# Binder mutations against a Pseudomonas HPt domain-containing protein

Target, an HPt domain-containing protein from Pseudomonas: MEDEYPLLLDTFLSDSQLRLNELHRSHDVVELGHAAHSFKGSSSNMGAMRLAQLCSELEQYCRQGTPDGVDAYVQRIDSEFALVLKLYSEERARFPD

Starting minibinder: SVEREVRKFEFVDSFIQHLLRMLREQLAANRSPANKAYIRSDIARVKENERENGETFVVRVKAALAAQ

Backbone model:
């Protein structure tokens, strides 16, 4: 893992930004649920367990089929990702290429 | 399998431990009480992730044993 560690951090942060963009752009609660499910998986695999929990909550909300209130969940995910981005970027900087 | 769950736990835990090491170094280096409080808050948040990873691991190991 040590040799691949910086690449895993870079991949996680870039993929996470793409998934977050999907959450903001999606107009379909089914697509939102799938995006939340994927983001949950990648977050938990990288130790961002609170981010994964928030994604899980959005996924479950989307299964109810109502789009109302989705923005509140996405804003909570935004706020948590800001912390994740800060911490993981600081950690990444410790391993210059 | 249980072996796979152990390796997955260790993989996830290594990210958490790297973050905690970084934050503890920041805490030791910082002289501002206000900044130390923010760093301690970040540490508390990462330790919550550590606990949740451990809880998830226990659940997954129990499931893997039941499936064998």
């Amino acid at each position: 893992m040590e040799d691949e560690y910086p690449l895993l951090l870079d991949t996680f942060l870039s993929d996470s930004q793409l998934r977050l963009n999907e959450l903001h752009r999606s107009h379909d609660v089914v697509e939102l649920g799938h995006a939340a499910h994927s983001f949950k998986g990648s977050s938990s695999n990288m130790g961002a367990m609170r981010l994964a929990q928030l994604c899980s909550e959005l996924e479950q909300y989307c299964r109810q089929g109502t789009p109302d209130g989705v923005d509140a969940y996405v804003q909570r995910i935004d706020s948590e990702f800001a912390l994740v981005l800060k911490l993981y970027s600081e950690e990444r900087a410790r391993f210059p290429d | 399998s249980v072996e796979r769950e152990v390796r997955k736990f260790e993989f996830v835990d290594s990210f958490i431990q790297h973050l905690l090491r970084m934050l503890r170094e920041q805490l030791a280096a910082n002289r501002s009480p206000a900044n130390k409080a923010y760093i301690r808050s970040d540490i508390a948040r990462v330790k919550e992730n550590e606990r949740e990873n451990g809880e998830t691991f226990v659940v997954r190991v129990k499931a893997a044993l039941a499936a064998q």

All structures and binding effects here are computed by a model rather than measured.

## Tyr38 to Glu

The template, meaning the best design so far, is initially the starting minibinder, whose Tyr38 in helix 2 has no stable target contact. Is predicted binding better after Tyr38 to Glu, or not?

It's worse, so the template stays. Glu38 forms a salt bridge with target Lys86, but binder Glu25 loses its bridge to target Arg94, which may outweigh the gain.

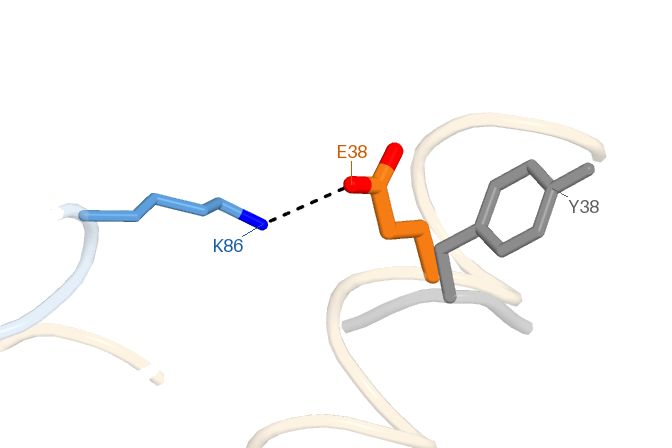
Tyr38 to Glu beside target Lys86, with the old side chain gray, the new one orange and target residues blue. Only one of the repeated predictions is pictured each time, with dashes for its possible hydrogen bonds; the description keeps to bonds found in a majority of the models.

## Phe11 to Ser

Binder Phe11, in helix 1, rests against target Met1 and Leu8. Does predicted binding rise after Phe11 to Ser?

No, it falls steeply, and the binder cannot be placed reliably. Small, polar serine probably leaves this hydrophobic patch uncovered.

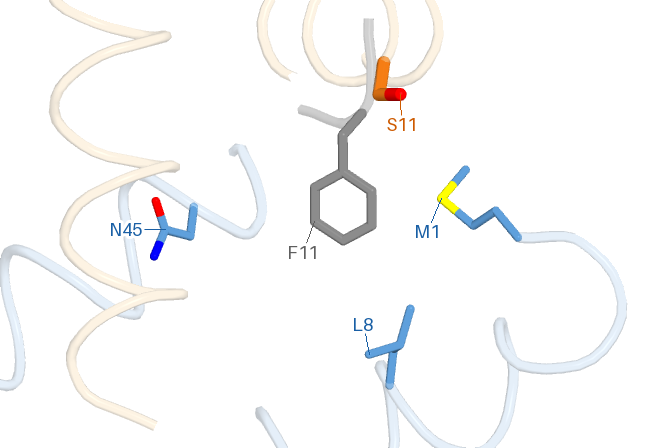
Phe11 to Ser, overlaid on the template's pose, with target Met1, Leu8 and Asn45.

## Arg45 to Tyr

Binder Arg45, in helix 2, pairs with target Glu80 and touches Leu83, close to the target's similarly charged Arg50. Is Arg45 to Tyr expected to hurt binding?

Yes, predicted binding suffers badly, and no dependable pose emerges. Tyrosine removes the possible repulsion, but the lost salt bridge likely matters more.

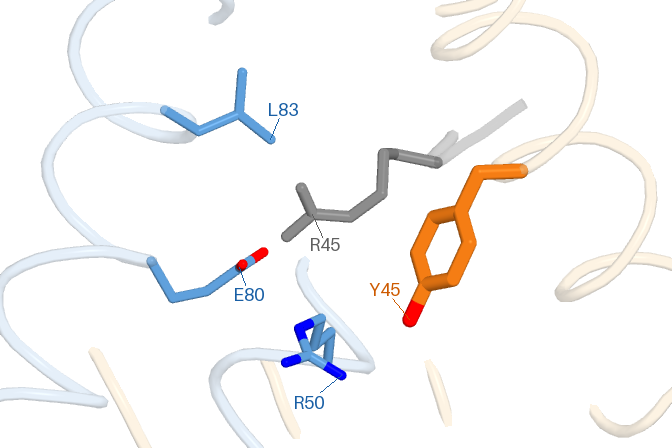
Arg45 to Tyr, overlaid on the template's pose, with target Arg50, Glu80 and Leu83.

## Asp42 to Leu

Binder Asp42, in helix 2, makes a salt bridge to target Lys86 and lies against Leu87. Is Asp42 to Leu an upgrade over the template?

No, it's a large predicted downgrade, with the binder's position left uncertain. A wholly nonpolar side chain may be a poor neighbor for the charged lysine.

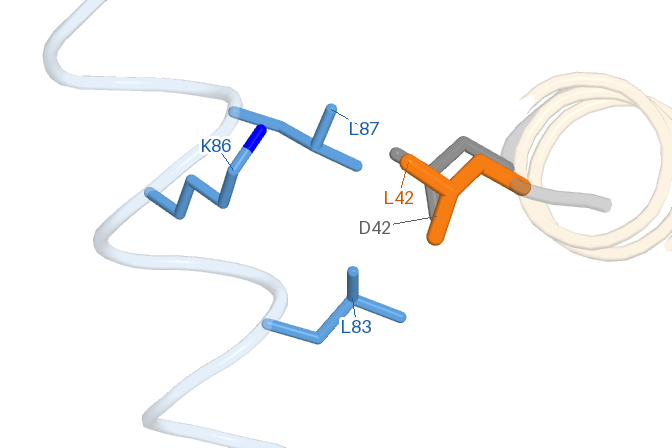
Asp42 to Leu with target Leu83, Lys86 and Leu87.

## Ile16 to Asn

Binder Ile16, in helix 1, sits against target Gly47. If we swap in Ile16 to Asn, does the modelled binder hold on any differently?

Yes, its predicted hold is far weaker. Asn16 makes no lasting contact, and the pose shifts. Binder Val12 leaves target Asn45, and binder Leu19 trades target Leu87 and Tyr88 for Met46. New contacts from binder Arg21 to target Glu91 and binder Met22 to target Tyr88 do not compensate. Isoleucine probably seats the helix by filling the space over glycine, which has no side chain.

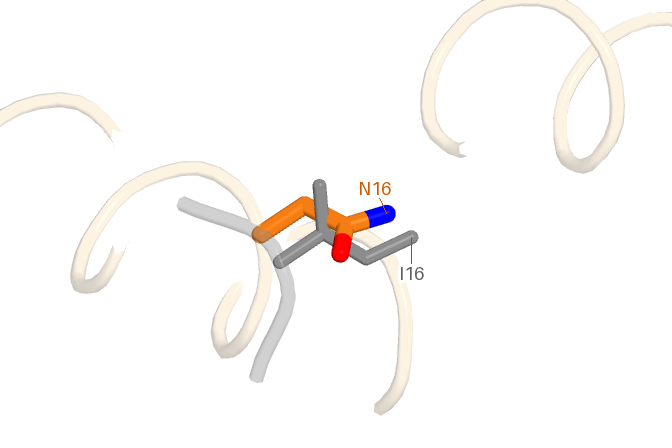
Ile16 to Asn, with the old binder overlaid on the new pose.

## Arg45 to Glu

The template's Arg45 contacts target Glu80 and Leu83. Is predicted binding better after reversing its charge with Arg45 to Glu, or not?

It's much worse, with no trustworthy pose. Glutamate could in principle attract target Arg50, but it gives up the bridge to Glu80 and may repel that residue.

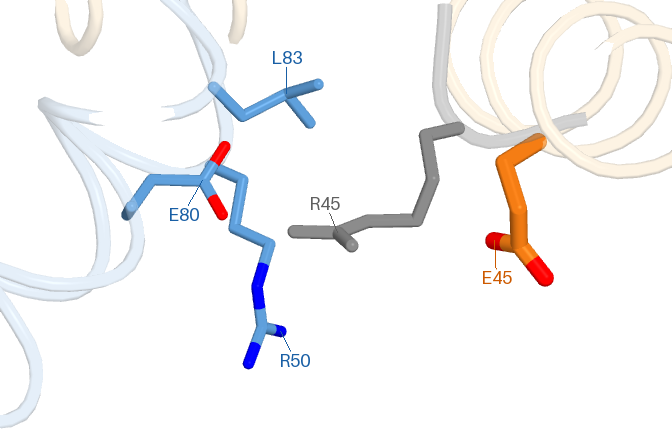
Arg45 to Glu, overlaid on the template's pose, with target Arg50, Glu80 and Leu83.

## His18 to Phe

Binder His18, in helix 1, leans on target Tyr5. Does computed binding rise after His18 to Phe?

No, it drops sharply, and the arrangement of the complex is unclear. Phenylalanine keeps a ring but lacks histidine's polar nitrogens, which may matter near the target's glutamates.

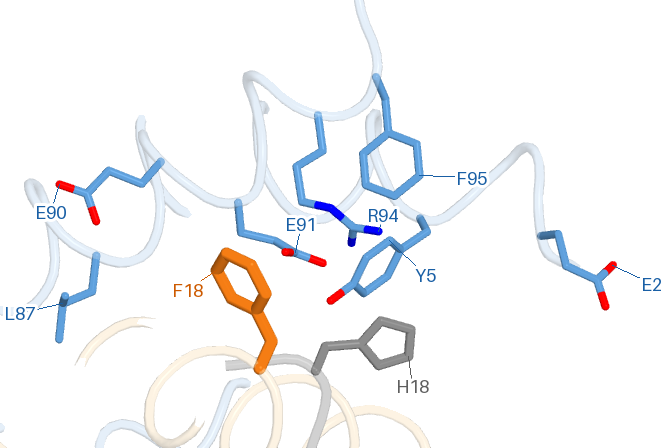
His18 to Phe with target residues including Glu2, Tyr5 and Glu91.

## Glu25 to Trp

Binder Glu25, in helix 1, forms a salt bridge with target Arg94. Before Glu25 to Trp goes on an order sheet, is it predicted to hurt binding?

Yes, severely, and the binder finds no convincing placement. The likely cause is trading a complementary charge for a bulky, neutral ring.

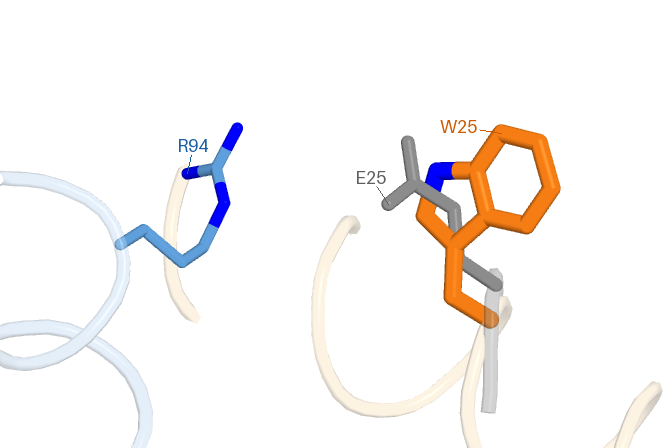
Glu25 to Trp with target Arg94.

## Met22 to Tyr

Binder Met22, in helix 1, nestles among target Glu90, Glu91 and Arg94. Is Met22 to Tyr an upgrade for predicted binding?

No, it's a major downgrade, leaving the pose in doubt. Flexible methionine can follow the carbon stems of these charged residues, where a rigid ring probably fits poorly.

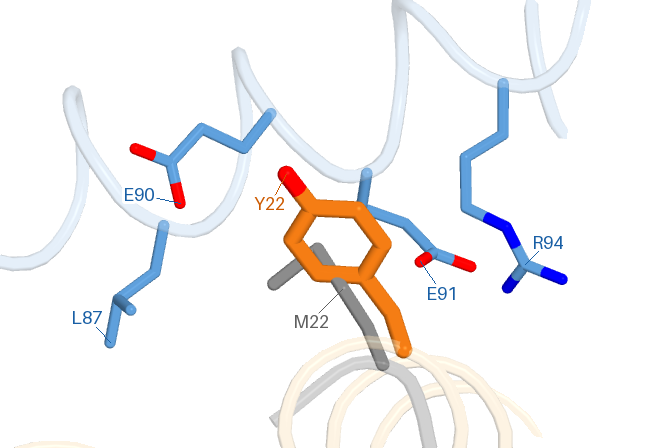
Met22 to Tyr with target Leu87, Glu90, Glu91 and Arg94.

## Asn49 to Trp

Binder Asn49, in helix 2, hydrogen-bonds to the target backbone at Gly47 and Arg50 and touches target Met49. Does Asn49 to Trp change the binder's modelled grip?

Yes, the predicted grip is much weaker, with no reliable pose. Tryptophan is probably too large here and cannot reproduce the amide's hydrogen bonding.

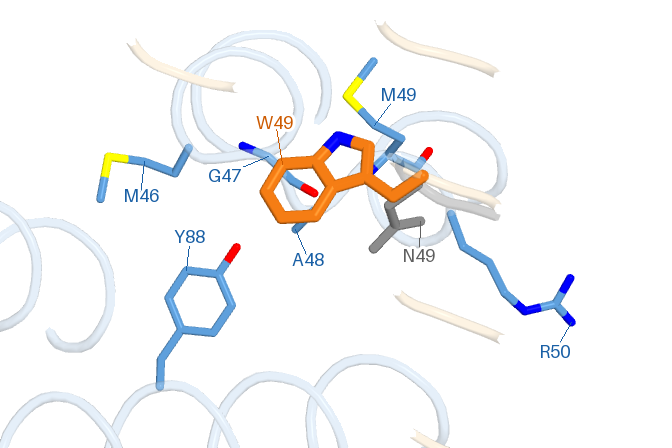
Asn49 to Trp, overlaid on the template's pose, with target residues including Gly47, Met49 and Arg50.

## His18 to Arg

The template still has His18 against target Tyr5. Is predicted binding better after His18 to Arg, or not?

Better, yes, and this variant becomes the template. Arg18 keeps the Tyr5 contact and adds a salt bridge to target Glu2. Its long stem and positive tip seem to serve both neighbors at once.

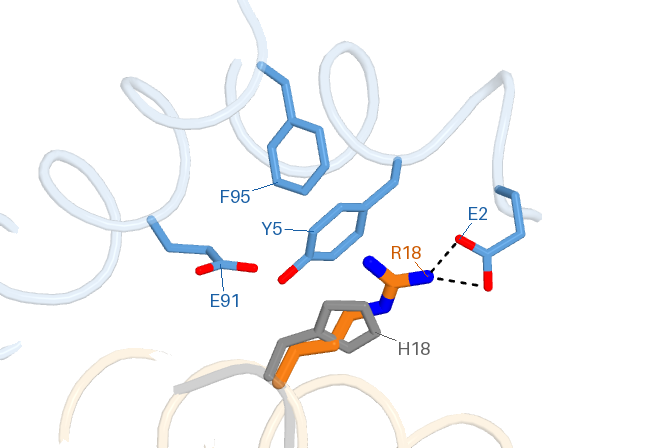
His18 to Arg with target Glu2, Tyr5, Glu91 and Phe95.

## Arg18 to Pro

Binder Arg18 now engages target Glu2 and Tyr5 from within helix 1. Does predicted binding rise after Arg18 to Pro?

No, it plunges, and the binder's placement is unresolved. Proline cannot make the salt bridge and, lacking a backbone amide hydrogen, probably distorts the helix too.

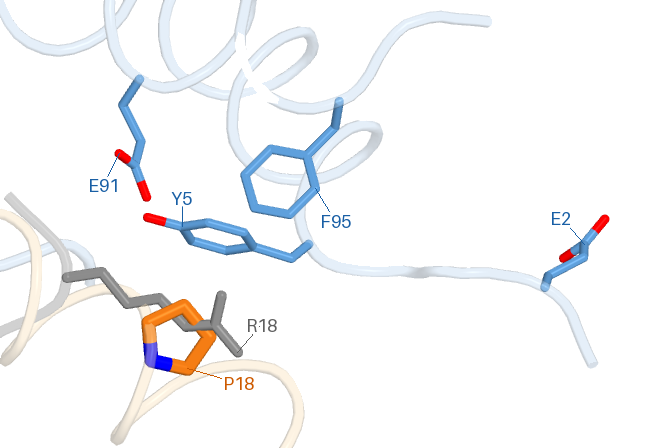
Arg18 to Pro with target Glu2, Tyr5, Glu91 and Phe95.

## Glu52 to Trp

Binder Glu52, in helix 2, lies against target Met49. Would Glu52 to Trp be expected to hurt binding?

Yes, predicted binding suffers. Trp52 keeps target Met49 and also reaches Arg50 and Gln53, so the contacts do not explain the decline. Touching more of the target does not guarantee a better design.

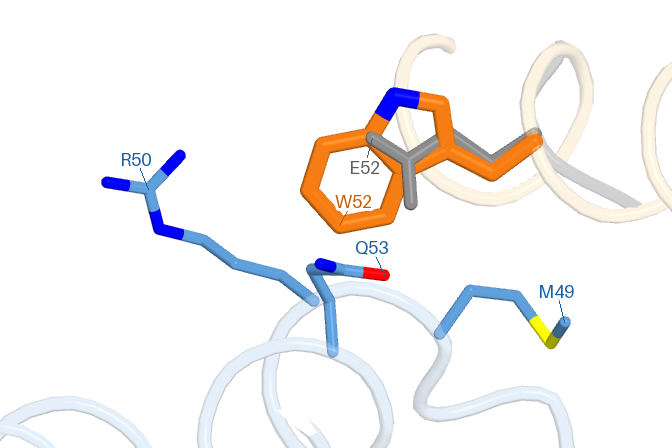
Glu52 to Trp with target Met49, Arg50 and Gln53.

## Asp42 to Asn

Binder Asp42 pairs with target Lys86 and touches Leu87. Is Asp42 to Asn an upgrade for computed binding?

No, it's a sideways move, and the template keeps aspartate. Asn42 loses the salt bridge but stays against Leu87, while binder Tyr38 now touches target Lys86. Set beside the leucine variant, this suggests that compact, polar character matters more here than charge.

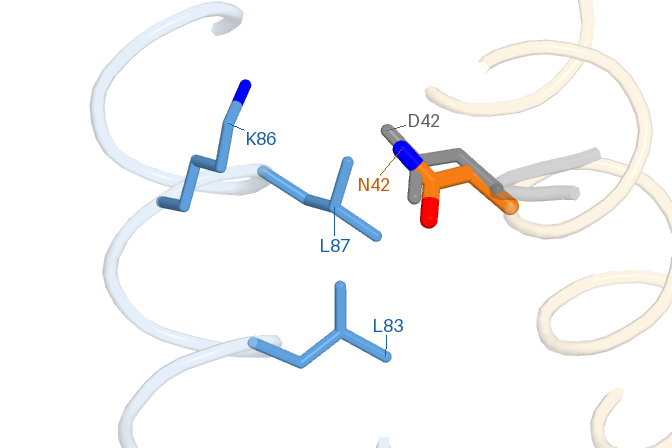
Asp42 to Asn with target Leu83, Lys86 and Leu87.

## Met22 to Arg

Binder Met22 rests on target Glu90, Glu91 and Arg94. If we swap in Met22 to Arg, is the binder expected to hold on differently?

Yes, its predicted hold weakens. Arg22 bridges to Glu91 and still touches Arg94, but leaves Glu90. Binder Phe15 gains target Leu9 and Tyr88, yet binder Leu19 loses target Leu87, binder Glu25 loses its bridge to Arg94, and binder Asp42 nears the negative target Glu90. These disturbances likely cost more than the new bridge provides.

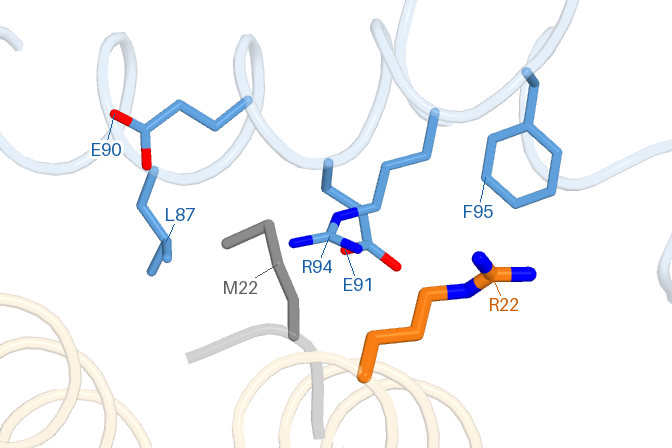
Met22 to Arg with target residues including Glu90, Glu91 and Arg94.

## Asn49 to Leu

Binder Asn49 hydrogen-bonds to the backbone of target Gly47 and Arg50, beside target Met49. Is predicted binding better after Asn49 to Leu, or not?

It's far worse, and no credible pose results. Leucine is close to asparagine in size, which points to lost hydrogen bonds, more than bulk, as the problem it shares with tryptophan.

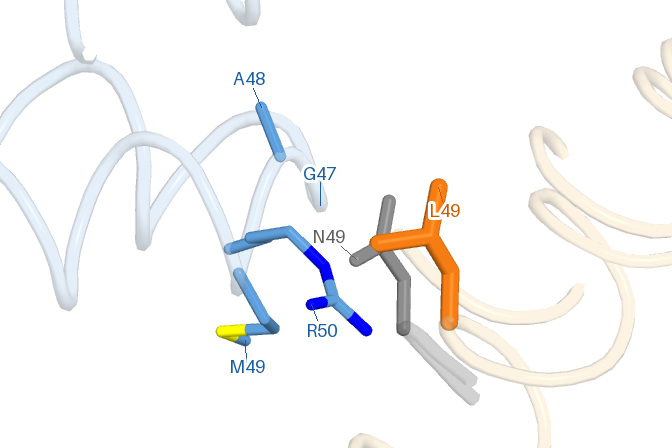
Asn49 to Leu with target Gly47, Ala48, Met49 and Arg50.

## Val6 to Ile

Binder Val6, in helix 1, has no consistent contact with the target. Does predicted binding rise after Val6 to Ile?

No, it stays about flat, so valine remains. Ile6 has no regular partner either, and a conservative mutation outside the interface presumably changes little.

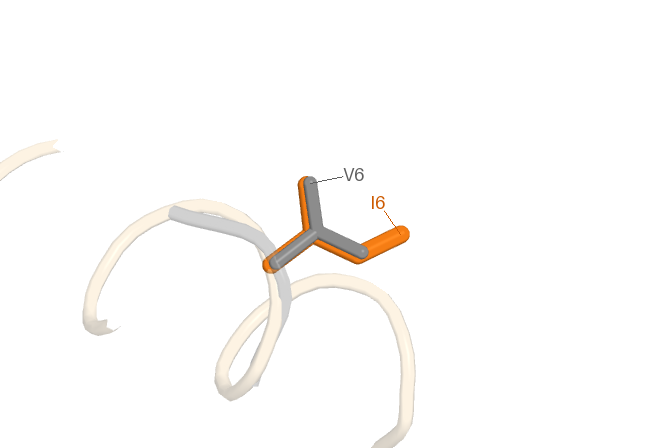
Val6 to Ile, with no target residue near enough to draw.

## Tyr38 to Glu alongside Arg18

In the template carrying Arg18, binder Tyr38 still lacks a stable target contact. Does Tyr38 to Glu hurt predicted binding here?

No, it actually helps, and the mutation is kept. Glu38 again bridges to target Lys86, but this time binder Glu25 stays paired with target Arg94, and binder Arg45 is no longer close to target Arg50. The two Glu38 variants differ only at position 18, so Arg18 may steady the pose enough for both bridges to coexist.

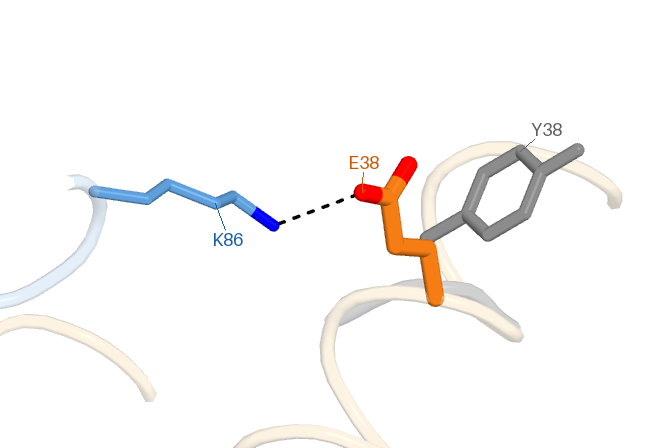
Tyr38 to Glu in the Arg18 template, with target Lys86.

## The resulting design

The best design carries His18 to Arg and Tyr38 to Glu, and its predicted binding is far better than the starting minibinder's.

Final sequence: SVEREVRKFEFVDSFIQRLLRMLREQLAANRSPANKAEIRSDIARVKENERENGETFVVRVKAALAAQ

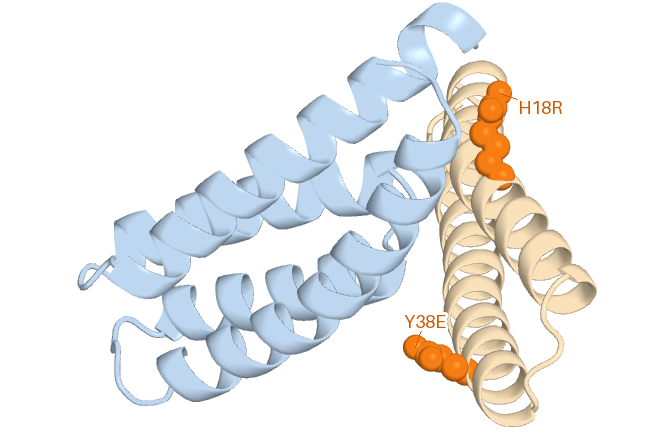
The final complex, with the target pale blue, the binder pale orange, and the mutated Arg18 and Glu38 side chains as orange spheres.

## What this target wants from a binder

On binder helix 1, the predictions favor hydrophobic side chains: a large one at 11 by target Met1, isoleucine at 16 over Gly47, and flexible methionine at 22. Binder Phe15 and Leu19 also make contact but are untested. Complementary charges accompany them, with arginine at 18 for target Glu2 and Tyr5, and glutamate at 25 for target Arg94.

On helix 2, they favor arginine at 45 for target Glu80, asparagine at 49 for the target backbone, and a compact polar residue at 42. Glutamate at 38 suits target Lys86, but helps only in the template with Arg18.

The predictions disfavor bulky aromatics at binder positions 22, 25, 45, 49 and 52, nonpolar replacements at 18, 42 and 49, small polar residues at 11 and 16, and proline at 18. They also disfavor reversing the charge at 45, or gaining a salt bridge at the expense of the one between binder Glu25 and target Arg94.